# Fitting a minibinder to a GOLD domain-containing protein

The surface that this minibinder covered lay on a GOLD domain-containing protein from Bacteroidota. It took in a helix bearing leucine and isoleucine side chains among acidic ones, a region rich in lysine, and a stretch where tyrosine, proline and phenylalanine sat in a row.

Target sequence: MRNSYLIFALFAIFIMNNNAAKAQSGQELVDLCNIIADDATYLKDFQVKLDAAKPGEEKPNMKFSVVLSKSTQYRFSICNSKDYTGKAIVSLYDNNRLLGTNYLVATGKNYPFFDFKCQSTGVYHIFIDFKEGEQGLAVVLLSFVQKL

Starting binder, 93 residues: MIPLKFLVFKNGEFVLKEKLVSESLYNFILDNWKEIFEERREQMKNYFEDKSDYSPEEVKALMEKYDELMEKLLAYYDKLKAERDRKRQEEQQ

At the outset, the binder's first two strands lay against target I35, D38 and D39. Its long first helix ran from target E28 and L32, past K82, to the stretch from K109 to F113.

We will follow a ranked series of variants, each compared with the best one so far, which we will call the working design. Every structure and every verdict on binding came from prediction, not measurement.

## Round 1: K17R

We begin on the binder's second strand, where K17R left predicted affinity about the same. Neither lysine nor arginine kept up any contact with the target, so this exchanged one positive side chain for another outside the interface. The starting sequence remained the working design.

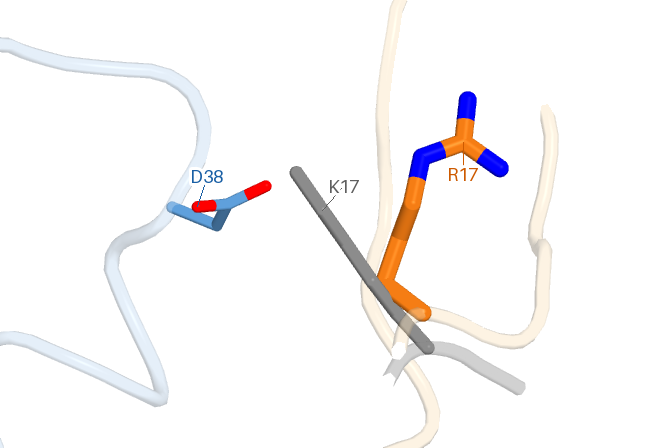
K17R near target D38, with the old side chain in gray, the new in orange and the target in blue. The close-ups each come from a single predicted structure, whose polar contacts are dashed; only those that persist from model to model count as bonds in the text.

## Round 2: K19Y

Further along that strand, K19Y made predicted binding far stronger. The lysine had rested on target I35 and hydrogen-bonded to its backbone. Tyrosine still covered I35, but also lay against target D38 and hydrogen-bonded to it. Nearby, binder F6 reached target L32, while binder K10 traded its salt bridge with target D39 for a bond to the D38 backbone.

A ring tipped with a hydroxyl plausibly suited this boundary between nonpolar and acidic surface. Y19 was carried forward.

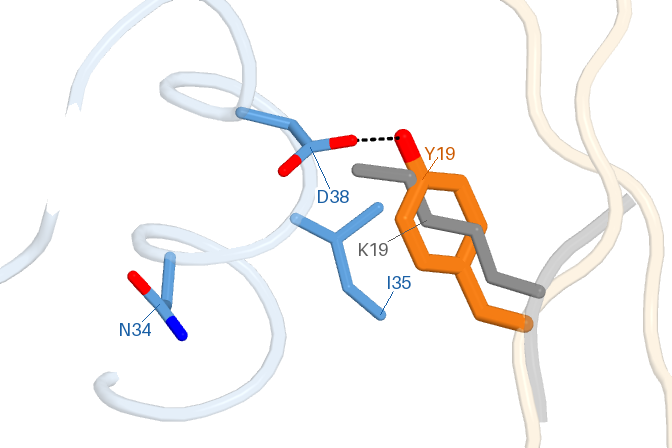
K19Y beside target N34, I35 and D38.

## Round 3: R40E

With R40E, in the first helix, predicted affinity decreased. Arginine had leaned on target I36, whereas glutamate found no lasting partner. The shorter side chain probably could not reach as well, and its negative charge may have been unwelcome near the target's acidic residues. R40 stayed.

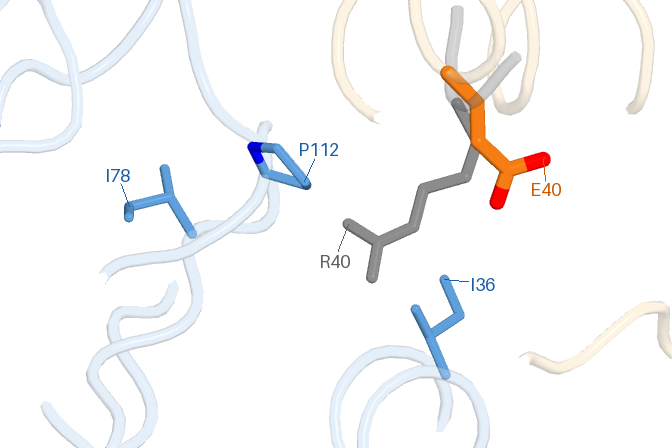
R40E with target I36, I78 and P112.

## Round 4: F28Y

F28Y added a hydroxyl to a ring early in the same helix, and the modelled interface improved. Phenylalanine had only grazed target E28; tyrosine brushed target L29, L32, S81 and K82 instead. Binder E39 also settled against target K87, although binder Y47 left target Y111. Such light contacts offered no clear explanation for the gain. Y28 joined the working design.

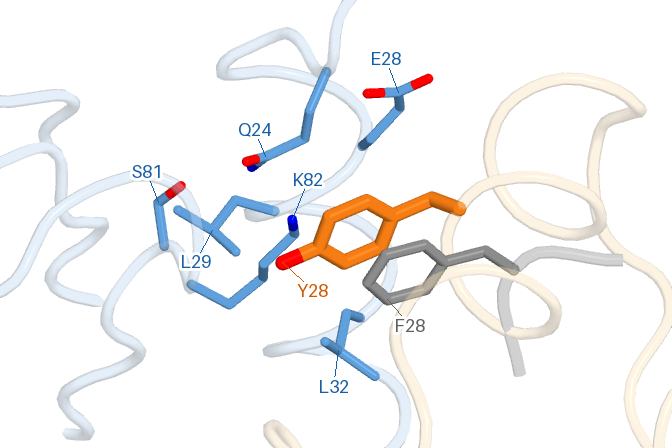
F28Y among target Q24, E28, L29, L32, S81 and K82.

## Round 5: L25V

One helical turn earlier, L25V came out behind in the prediction. Leucine had lain against target D31, and valine met target E28 instead. Valine is shorter and branches close to the backbone, which helices generally dislike, so either reach or helix stability may have suffered. The working design kept leucine.

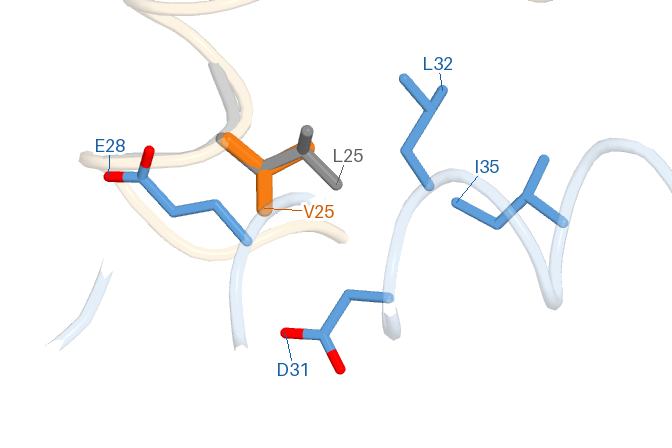
L25V facing target E28, D31, L32 and I35.

## Round 6: K10Y

On the first strand, K10Y made no real difference to predicted binding. A salt bridge to target D38 gave way to contact between the ring and target D39, and binder E39 lost its hold on target K87. The gains and losses may have roughly cancelled, and the replacement was not retained.

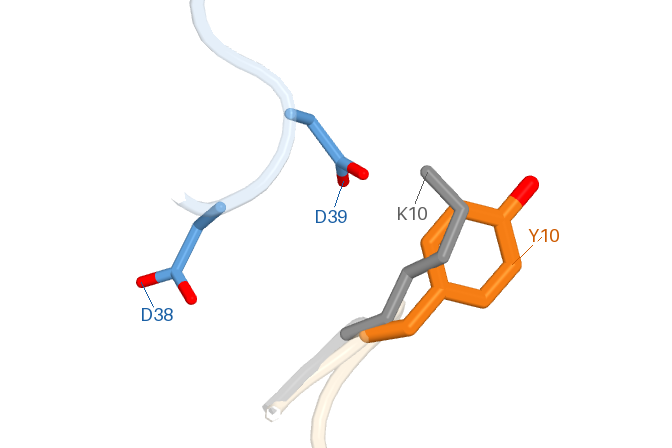
K10Y next to target D38 and D39.

## Round 7: Q43Y and Y54K

This round paired Q43Y in the first helix with Y54K in a loop, and predicted affinity increased. Glutamine had touched target P112. Tyrosine spread across target N110, Y111 and P112 and formed a hydrogen bond to target N80. Binder position 54 had no sustained contact before or after.

The contacts pointed to Y43, whose ring could cover the target loop while its tip found a polar partner, but neither edit was tested alone. Both were carried forward.

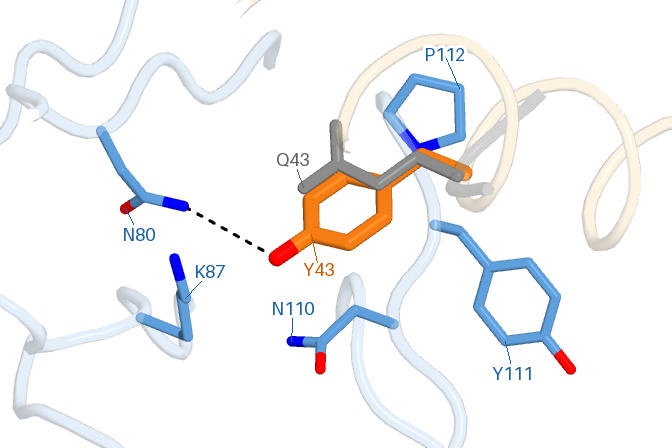
Q43Y with target N80, K87, N110, Y111 and P112.

## Round 8: K10M and D50K

When K10M on the first strand was combined with D50K late in the first helix, predicted binding was far weaker. Methionine sat against target D39, which lysine had only skimmed. D50 had formed a salt bridge with target K109 and both touched and hydrogen-bonded to target Y111; K50 did none of this.

Placing a positive charge near target K109 was the likelier cause, especially as binder position 10 had tolerated tyrosine, though the edits were not separated. Neither was kept.

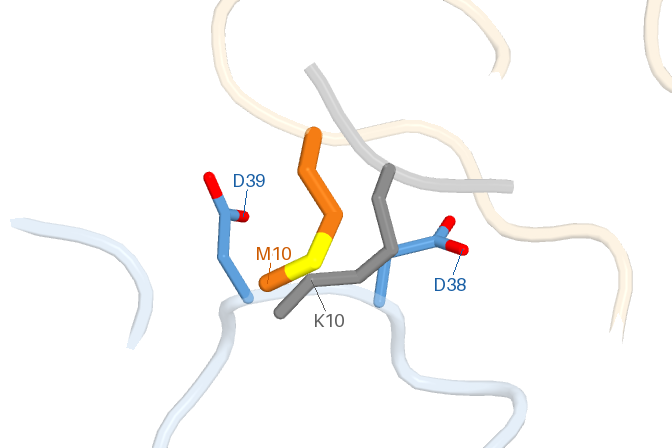
K10M alongside target D38 and D39.

## Round 9: Y19N and E35M

The variant with Y19N on the second strand and E35M in the first helix fell far behind in the prediction. Y19 had covered target I35, and binder E35 had rested on target K82. The variant could not be placed reliably on the target, so there were no new contacts to interpret. A cost for losing the ring would agree with round 2, but E35M may also have contributed. Both were dropped.

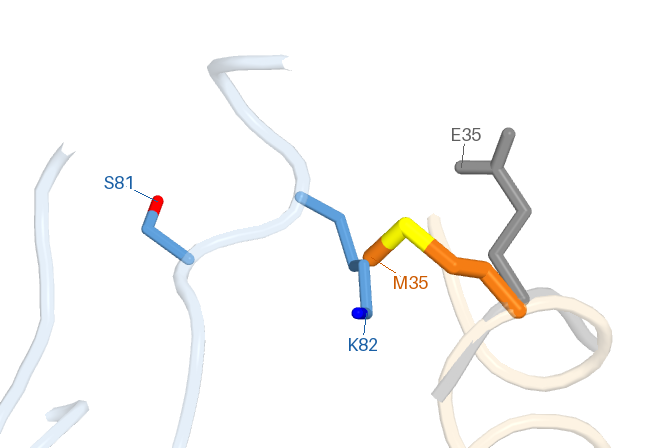
E35M near target S81 and K82, with the variant superimposed on the working design's pose.

## Round 10: S24A and Y28L

Early in the first helix, S24A and Y28L together left the modelled interface about as good as before. Alanine settled against target E28, which serine had scarcely reached. Leucine gave up the hydrogen bond that Y28 by now made to the backbone of target K82, and only brushed target E28 and L32. Either that bond mattered little or alanine made up for it. The working design was unchanged.

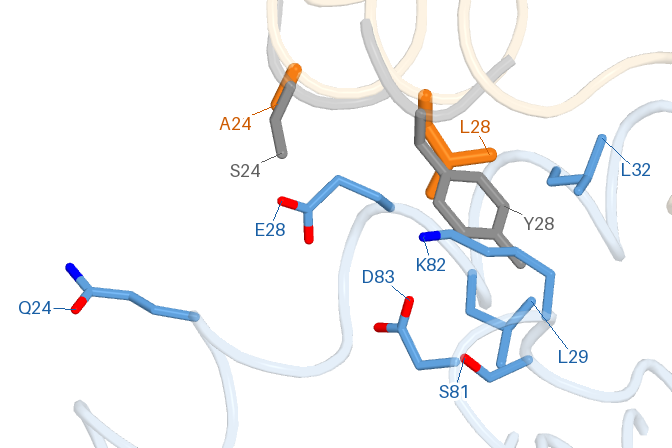
S24A and Y28L among target Q24, E28, L29, L32, S81, K82 and D83.

## Round 11: E35W and Y43L

With E35W and Y43L, both in the first helix, the design was expected to be a far weaker binder. The replacements removed the glutamate lying on target K82 and the tyrosine linking target N80 to the loop around P112. No trustworthy arrangement of the complex emerged. Leucine's lack of a hydroxyl, tryptophan's bulk or the lost negative charge could each have mattered, and neither edit was adopted.

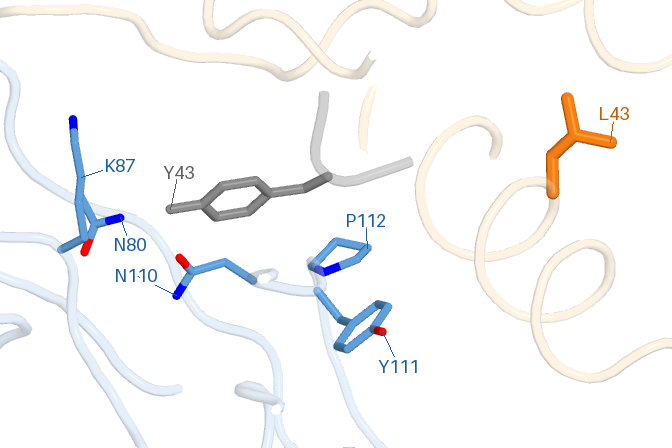
Y43L with target N80, K87 and N110 to P112, the variant overlaid on the working design's pose.

## Round 12: N46Q

N46Q lengthened a side chain late in the first helix by one methylene group, and predicted affinity decreased sharply. Asparagine had fitted against target K109 and Y111 while hydrogen-bonding to the backbone of target N110. Glutamine kept only the K109 contact, and binder Y28 and I36 lost contacts further away. Since the amide group was the same, its exact placement seemed to matter. N46 remained.

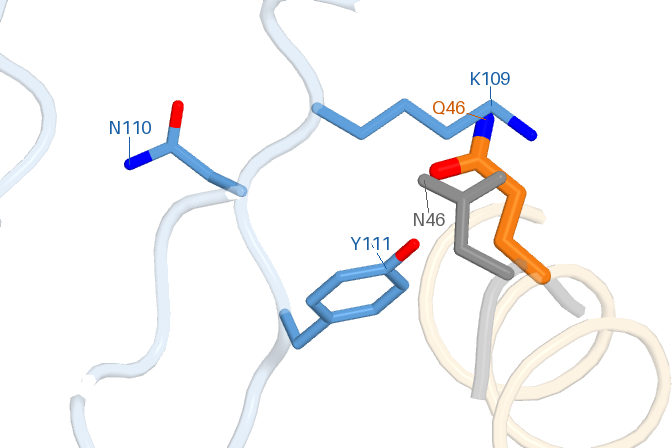
N46Q beside target K109, N110 and Y111.

## Round 13: N32W

In the first helix, N32W came out about level in the prediction. Like asparagine, tryptophan lay against target K82, and it added a hydrogen bond to target D83. An extra bond need not bring a net gain, perhaps because polar groups must give up water to form it. N32 was retained.

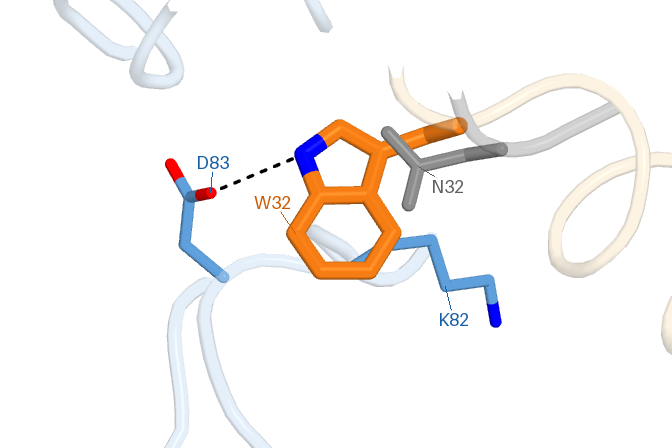
N32W next to target K82 and D83.

## Round 14: L25Y and N32R

With L25Y and N32R in that helix, the modelled interface deteriorated. L25 had by now been touching target E28, D31 and L32. Tyrosine bonded to the E28 backbone but left D31, and binder I29 came away from target L32. Arginine stayed on target K82, bonded to its backbone and formed a salt bridge with target D83.

The larger ring may have disturbed the nonpolar fit more than the new polar contacts could repay, although neither edit was isolated. Both were set aside.

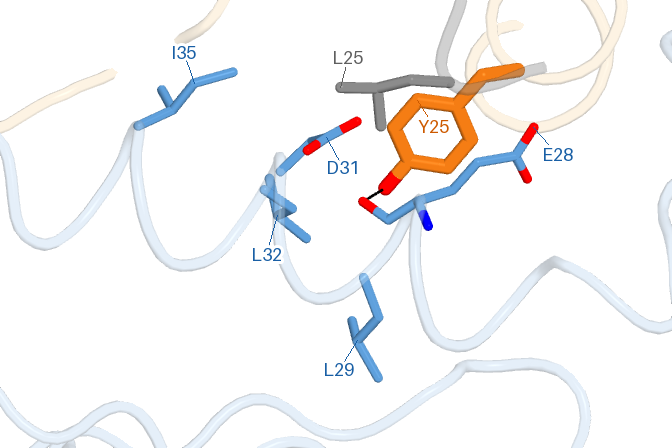
L25Y facing target E28, L29, D31, L32 and I35.

## Round 15: M44R

Predicted binding was weaker after M44R, further along the first helix. Methionine had rested on target P112, whereas arginine paired with target D38. Contacts around target K82 rearranged, and binder V8 left target I35. The salt bridge was apparently a poor exchange for nonpolar contact with the proline, and M44 stayed.

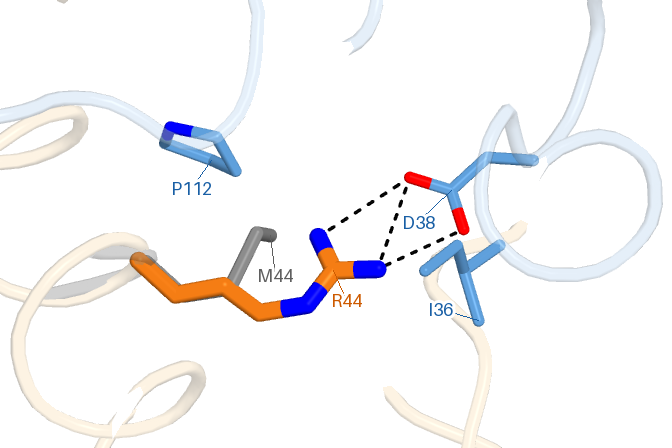
M44R with target I36, D38 and P112.

## Round 16: K17H and D50N

K17H on the second strand and D50N in the first helix brought a large decrease in predicted affinity. Binder position 17 still had no regular partner. Asparagine, though close to aspartate in shape, held neither target K109 nor Y111, and the binder shifted on the target. Taken with round 8, this suggested a need for the negative charge of D50, although each variant carried a second edit. Neither replacement was kept.

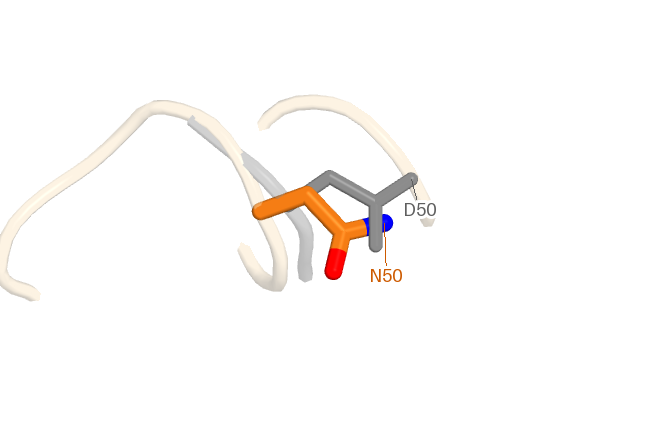
D50N, with the earlier binder superimposed on the new pose and no target residues drawn.

## Round 17: N46V

Back at binder position 46, N46V finished far behind in the prediction. Valine touched target Y111 but lost target K109, and its side chain could not hydrogen-bond to the N110 backbone. Binder E49 also lost its salt bridge to target K109. A longer amide and a nonpolar side chain had now both fared badly, suggesting that the site needed asparagine's length and polarity together. The working design kept N46.

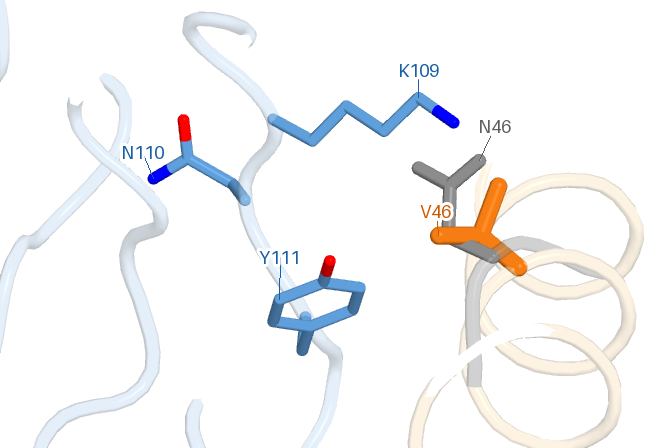
N46V beside target K109, N110 and Y111.

## Round 18: R40L and Y43A

R40L and Y43A, a turn apart in the first helix, gave much weaker predicted binding. Leucine still touched target I36 but lacked arginine's hydrogen bond to that residue's backbone. Alanine stayed against target Y111 and P112 while losing N110 and the bond to N80. Smaller, nonpolar side chains seemed insufficient here, though the loss could not be divided between them. Both were discarded.

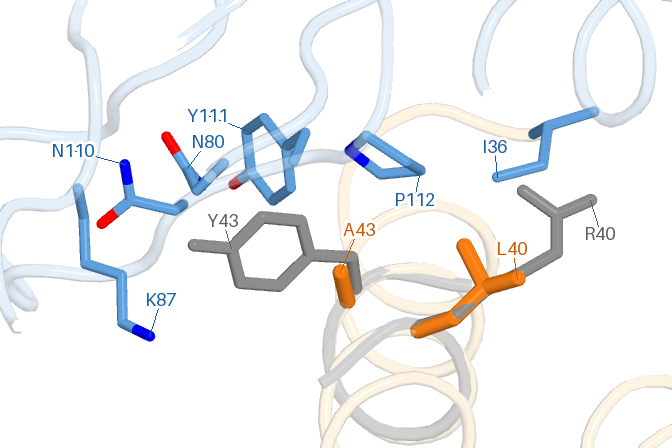
R40L and Y43A among target I36, N80, K87, N110, Y111 and P112.

## The final design

The highest-ranked variant was the one from round 7, carrying K19Y, F28Y, Q43Y and Y54K. Its interface was predicted with confidence, and it was expected to be a far stronger binder than the start.

Final sequence: MIPLKFLVFKNGEFVLKEYLVSESLYNYILDNWKEIFEERREYMKNYFEDKSDKSPEEVKALMEKYDELMEKLLAYYDKLKAERDRKRQEEQQ

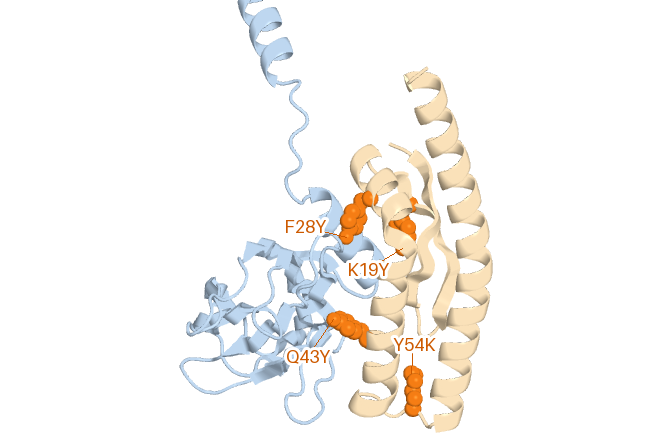
The whole final complex, with the target in pale blue, the binder in pale orange and side chains that differ from the start as orange spheres.

## What this target wants from a binder

Over target L32 and I35, the predictions favored nonpolar cover, supplied by binder F6, V8, Y19, L25, I29 and I36. Tyrosine at 19 gave the clearest gain from a single edit, and leucine suited 25. At 28, tyrosine beat phenylalanine, though leucine was tolerated alongside S24A.

In the middle, binder E35 lay on target K82, and binder E39 paired with target K82 and K87, though neither was tested alone. Arginine was preferred at binder position 40, against target I36.

Around target K109 to F113, the predictions favored closely matched chemistry on the binder: tyrosine at 43 reaching target N80, nonpolar methionine at 44, asparagine at 46 for the target backbone, and negatively charged aspartate at 50. Binder positions 10, 17 and 32 each accepted a single replacement without benefit.

The predictions argued against lengthening N46 or making it nonpolar, and against variants that removed the charge of D50 or shrank Y19 or Y43. They also disfavored giving up a nonpolar contact, such as that of binder M44 on target P112, to gain a salt bridge.